# Design review of a minibinder against a DUF3830 protein

The target was a DUF3830 domain-containing protein from Actinomycetota.

Target sequence: MKKLKLTVAFEDGDYVVFAKLHYDRAPNLIAAIEKVVPFSNPVRHARICESEWMLSTPYFAVEDENFSYPDPGDISLHRAGPHFCGWYERISPIGTTDIFASVAPEDLEEYRKKMGRTWEHPGAKMTVDIVEVEA

Starting binder: GLYEFKSEEDKKEFLEELIEVRKEAVKNGKTPEIKLARFTPSAREAIIEIRRENGLLDEFELDYN

Predicted structure:
């Protein structure tokens, strides 16, 4: 099955995490993302929204599909940036967002620890890819 | 750790986020909030100044916890 692959090049070693792609909820956004991966940018952190990392993206000419309140592990497109947003802890969300992928529950503890680093020390290179993963 | 602004570009990015968060909060009938616990004292002072300079002082609730 295809999954989103995030690789963050921290100084002490690469962190790799996979996320389920929500093909049933966000098929058009995922198809658009498949056309541009792999790509890389420095990962940043939101300063108003709590546990949210941000990654600049190419522009995607697709309509909003899966607007929902995010839970830990959810990854969305903020079209106005444009950037991906990811949440690594429970937040008090201001509104809904276009969620296209989610990190699995069993990965959330390490994801919180690793992505939480970006609050104080943004700028590590994050590479986004979509890869076939054998089940 | 605590965040400190490193440049005027960092402050500009923060202002852009303030504006976007306020728009979304108003759209959803909410009062937006700034959680200050993870900012240095100097960054908290800069946040006040950014809001003052841009007419946003009364547009956000502050959470010091």

All structures and binding outcomes described here were computed, not measured.

## The contacts around target R47, I48 and W119

The first variant was Y3E+K6Y+V21I+K30W. In the starting baseline, binder Y3 lay against target R47 and W119, K6 grazed P122, V21 met I48, and K30 hydrogen-bonded to the backbone of P93 and I94. The modelled interface deteriorated sharply. No reliable pose emerged, so the cause could not be located.

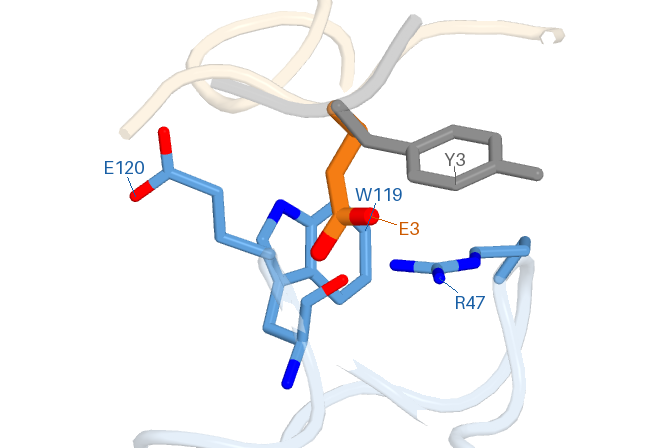
Y3E overlaid on the baseline pose, with the old side chain gray, the new one orange, and target R47, W119 and E120 blue. Throughout, dashed lines are the polar contacts of just the one model drawn; some don't hold up in repeat predictions, and the text doesn't count them.

G1N+F14W+E17Q+V21I altered the binder's first residue, near target W119 and E120, and helix positions that covered target I48. Binder E17 also hydrogen-bonded to the target backbone from R47 to C49. The set was predicted to be very harmful, leaving the binder's placement uncertain. Glutamine may have suited that backbone less well than a charged carboxylate.

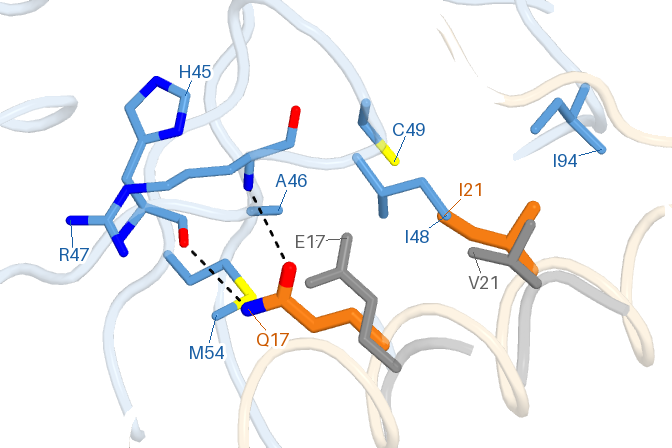
E17Q and V21I beside target A46 to C49 and I94.

In G1H+K30Y+K35N+R38M, the old binder residues had grazed target W119 (G1), held P93 and I94 (K30), formed a salt bridge with E50 (K35) and rested on W119 (R38). This variant was expected to hurt badly. It gave no dependable complex, perhaps partly because asparagine could not keep the salt bridge.

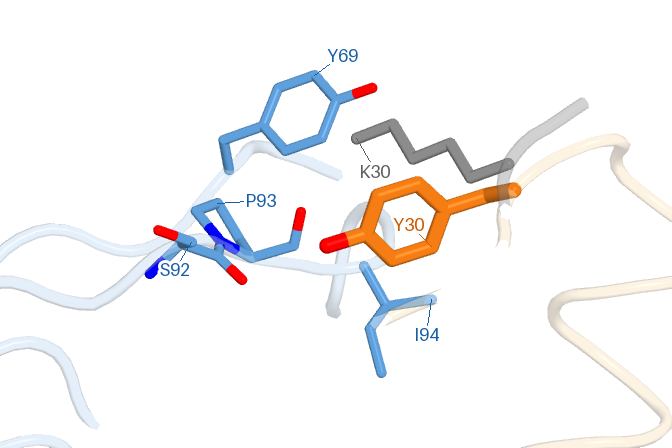
K30Y overlaid on the baseline pose near target Y69, P93 and I94.

V21I+K30I+I34V reshaped binder V21 and I34, both against target I48, and replaced the lysine lying on target I94. The interface deteriorated greatly in the model, with no settled pose. Isoleucine lacks lysine's hydrogen-bonding amine, which was one possible cause.

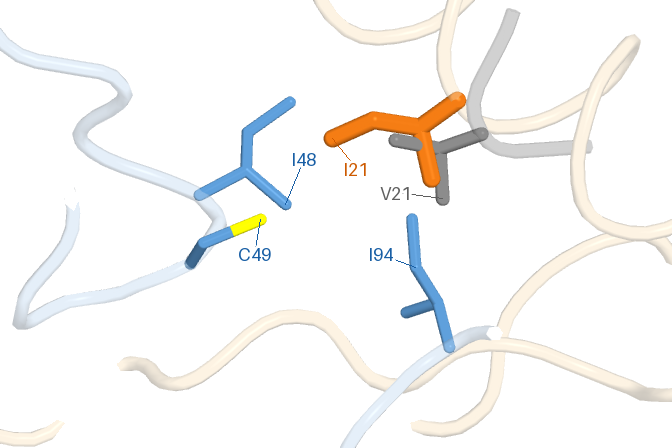
V21I with target I48, C49 and I94.

Next came F14E+I34G, where binder F14 had covered target R47 and I48, and I34 had also met I48. The pair was predicted to be strongly harmful. The binder could not be placed reliably, plausibly because neither glutamate nor glycine offered target I48 comparable hydrophobic cover.

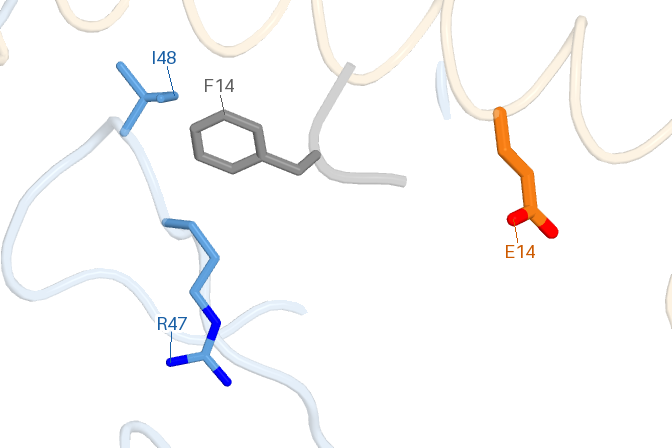
F14E overlaid on the baseline pose at target R47 and I48.

L18N+I34M+F39L changed binder L18 and I34, neighbours of target I48, along with F39, whose ring leaned on target R47 and W119. The modelled interface deteriorated severely, and its geometry became uncertain. A polar group beside target I48, or the missing ring, may have contributed.

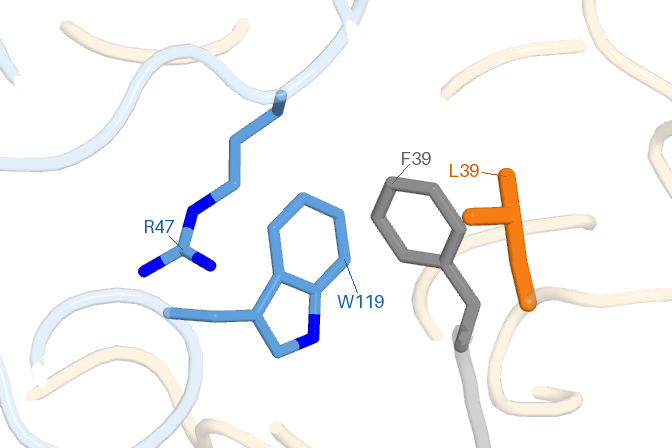
F39L overlaid on the baseline pose at target R47 and W119.

## The first helix and the flanking loops

E13F+E24Q+A25S stayed within the binder's first helix, where E13 brushed target R44, E24 lay on I94 and G95, and A25 just reached I94. It was expected to hurt. There was no trustworthy pose to explain why.

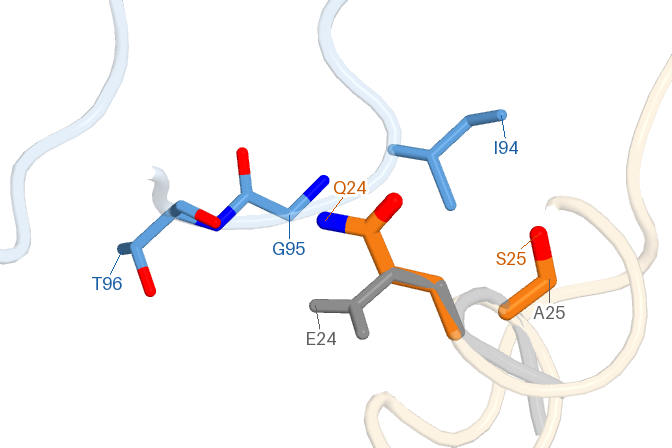
E24Q and A25S overlaid on the baseline pose near target I94, G95 and T96.

Y3F+L18A+L36M involved binder Y3, on target R47 and W119, L18, on target I48, and L36, which had no lasting contact. The combination was predicted to be harmful. F3 kept the tyrosine's contacts, A18 scarcely reached target I48, and binder F60 gained contact there. Binder F14 and E17 stopped packing against target R47, and E17 lost its hydrogen bond to the I48 backbone. Those losses may have explained the decline, but could not be traced to one change.

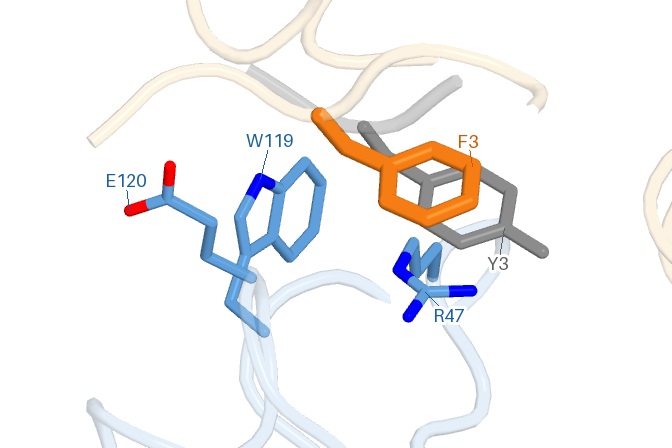
Y3F with target R47, W119 and E120.

E17Q+I34L+R38E+F39K replaced the binder's backbone-binding glutamate, an isoleucine on target I48, and the loop pair on target W119. A large deterioration of the modelled interface followed, without a credible pose. Weaker hydrogen bonding and lost aromatic packing were both plausible causes.

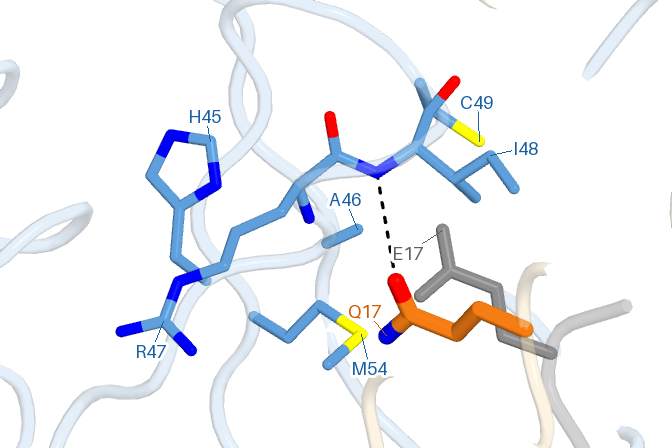
E17Q beside target A46, R47, I48 and C49.

K6D+E17L+E33R+R38H combined light contacts (binder K6 with target P122, E33 with I48) and closer ones (E17 with the R47 to C49 backbone, R38 with W119). The prediction was that it would hurt greatly. No clear arrangement remained, possibly because leucine's side chain could not replace the hydrogen bonds of E17.

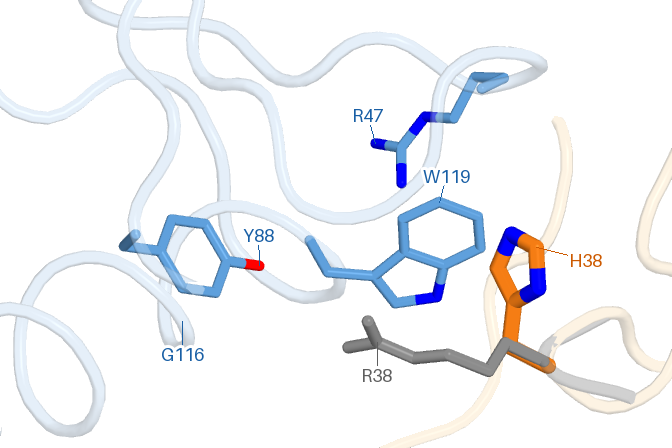
R38H overlaid on the baseline pose near target R47, Y88 and W119.

V21M+E24F+I34F enlarged binder V21 and I34, which faced target I48, and E24, which faced target I94 and G95. It was predicted to be highly harmful and yielded no reliable complex. Crowding was a possible reason.

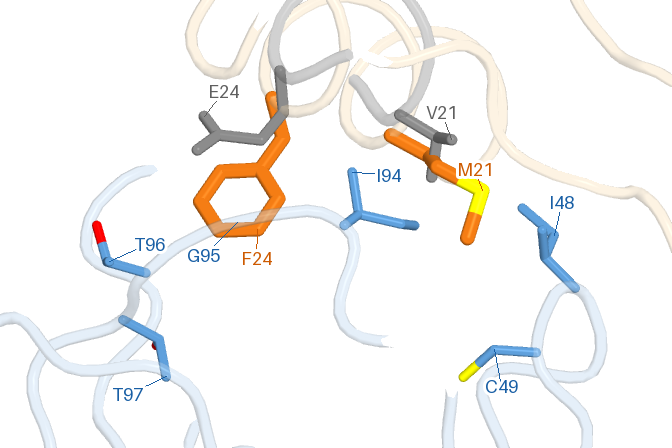
E24F and V21M near target I48, I94 and G95.

With L18F+R38N+F39W, the changes fell on binder L18, against target I48, and on R38 and F39, against target W119. The modelled interface deteriorated markedly. The pose was unresolved, though the larger aromatic side chains may have fitted poorly.

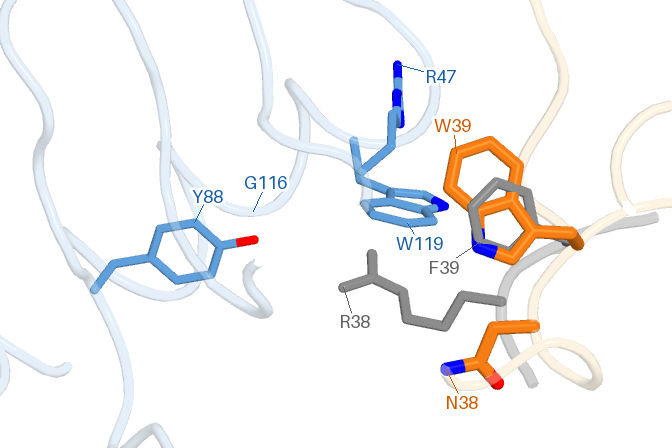
F39W and R38N overlaid on the baseline pose near target R47 and W119.

## The surface near target E50 and I94, and the periphery

Y3F+P32K+R51L removed the hydroxyl from the binder ring on target R47 and W119, and replaced binder P32 and R51, neither in steady contact. The modelled interface improved, and this variant became the baseline. K32 lay along target I48, E50 and I94, forming a salt bridge with E50 and a hydrogen bond to the S92 backbone. F3 kept the ring's contacts, while L51 made no steady ones. Binder N28 gained a hydrogen bond to the target I94 backbone, although F14 lost its packing with target R47, and I34 with I48. Lysine's long hydrocarbon stem and charged tip seemed the likeliest source of the gain, but P32K was never tested alone.

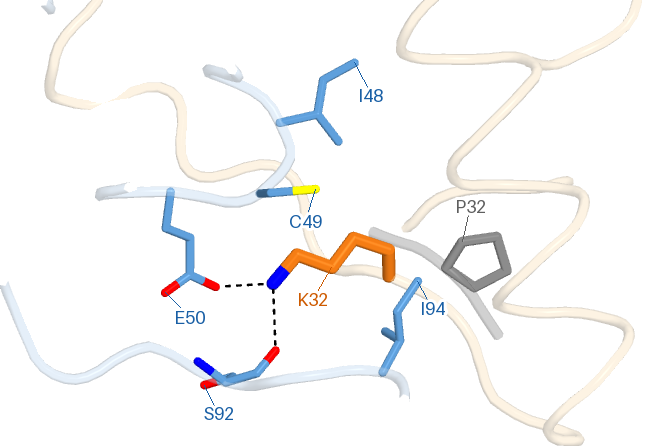
P32K among target I48, E50, S92 and I94.

E33R+L36M followed, with binder E33 only brushing target E50 and L36 lacking a regular partner. The pair was expected to help and was carried forward. R33 grazed target I48 and S92, and M36 still had no steady contact. Binder F14 regained target R47, and E20 hydrogen-bonded to target H78. Removing a negative charge near target E50 may have eased repulsion, although the two changes were not separated.

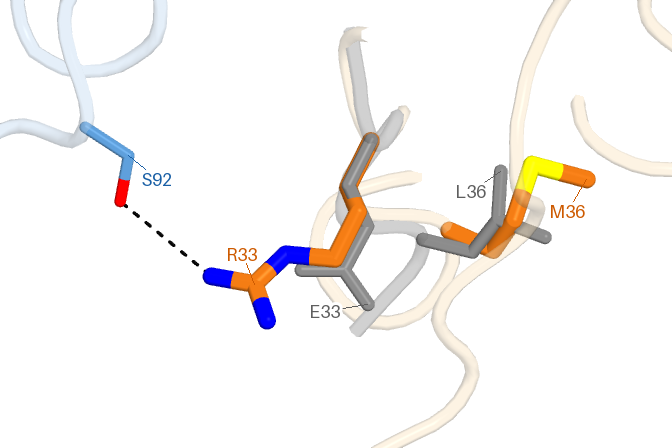
E33R and L36M with target S92.

F3Y+F14Y+K30D+R38K added hydroxyls to binder rings on target R47, reversed the charge beside target P93 and I94, and exchanged the arginine on target W119. It was predicted to be very harmful, with no dependable placement. Aspartate probably could not replace lysine as a hydrogen-bond donor to the target P93 carbonyl.

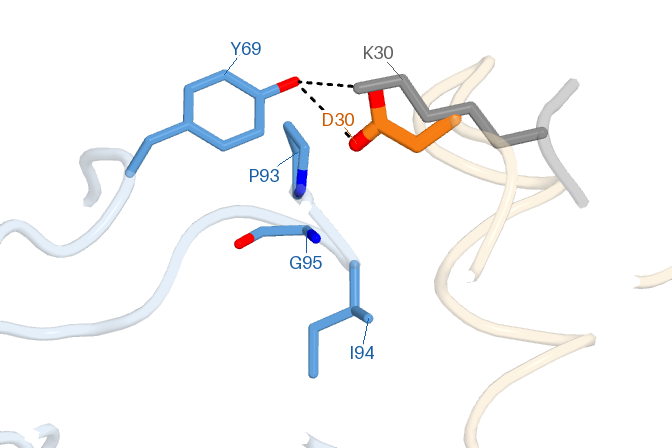
K30D near target Y69, P93, I94 and G95.

In D10E+L18A+K23A+V26K, only binder L18 had been in steady contact, with target I48. These changes were predicted to be helpful and entered the baseline. E10 brushed target P122, A18 only skimmed I48, and A23 and K26 had no lasting target partners. Binder A25 now rested on target I94, and F60 on I48. The F60 contact appeared in both L18A variants, suggesting that alanine made room for the ring. Their opposite outcomes implied that any benefit depended on the surrounding sequence.

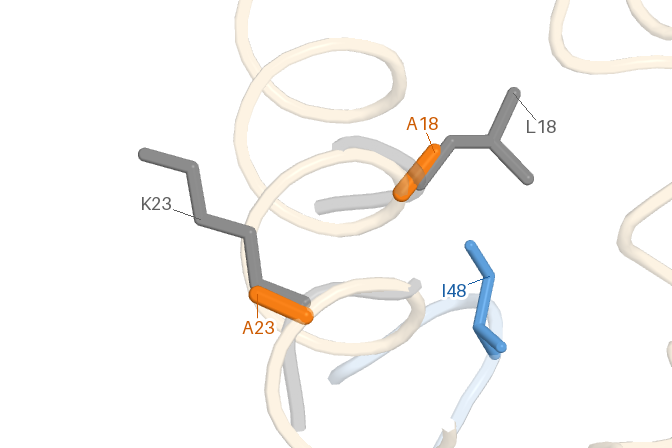
L18A and K23A with target I48.

F3Y+I34P+R38K altered binder F3 and R38, both on target W119, and strand residue I34, by then back against target I48. The variant was expected to hurt severely and gave no convincing pose. Proline may have disrupted the strand, but F3Y and R38K had also shared an earlier steep decline.

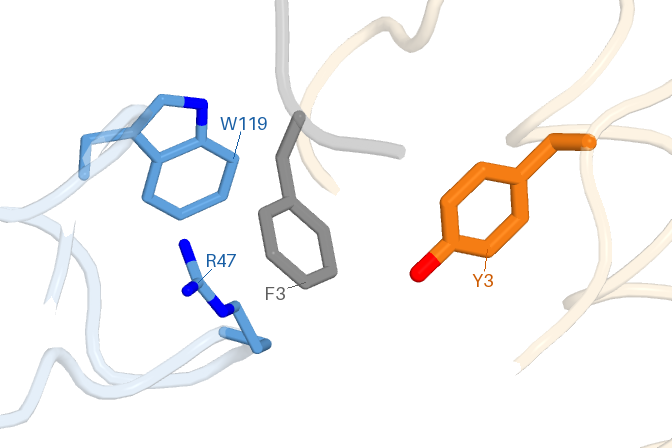
F3Y overlaid on the baseline pose at target R47 and W119.

## The whole interface

The best design carried Y3F+D10E+L18A+K23A+V26K+P32K+E33R+L36M+R51L. Its interface was modelled with confidence and improved greatly over the start.

Final binder: GLFEFKSEEEKKEFLEEAIEVRAEAKKNGKTKRIKMARFTPSAREAIIEILRENGLLDEFELDYN

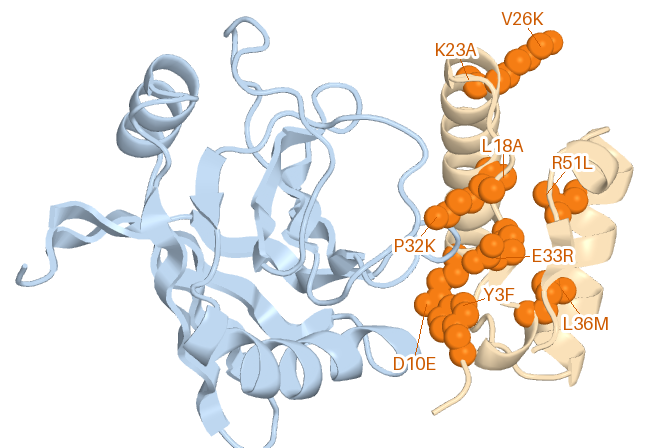
The final complex, with the target pale blue, the binder pale orange and side chains that differ from the start as orange spheres.

The predictions favored hydrophobic cover for target I48 from binder F14, V21, I34 and F60, with V21, E24 and A25 against target I94. They favored phenylalanines at binder positions 3 and 39 against target R47 and W119, with R38 also on W119. The preferred polar contacts were binder E17 to the target's R47 to C49 backbone, E20 to target H78, and N28, K30 and K32 to the target's S92 to I94 backbone. Lysines at binder positions 32 and 35 suited target E50.

Variants that replaced binder E17, V21, K30, I34 or R38, or the rings of F14 or F39, all fared far worse, and those replacing E24 also declined. Because these changes always came with others, no single residue was shown to be essential. Overall, the predictions favored leaving that core intact and adding contacts at its edge, including positive charge near target E50.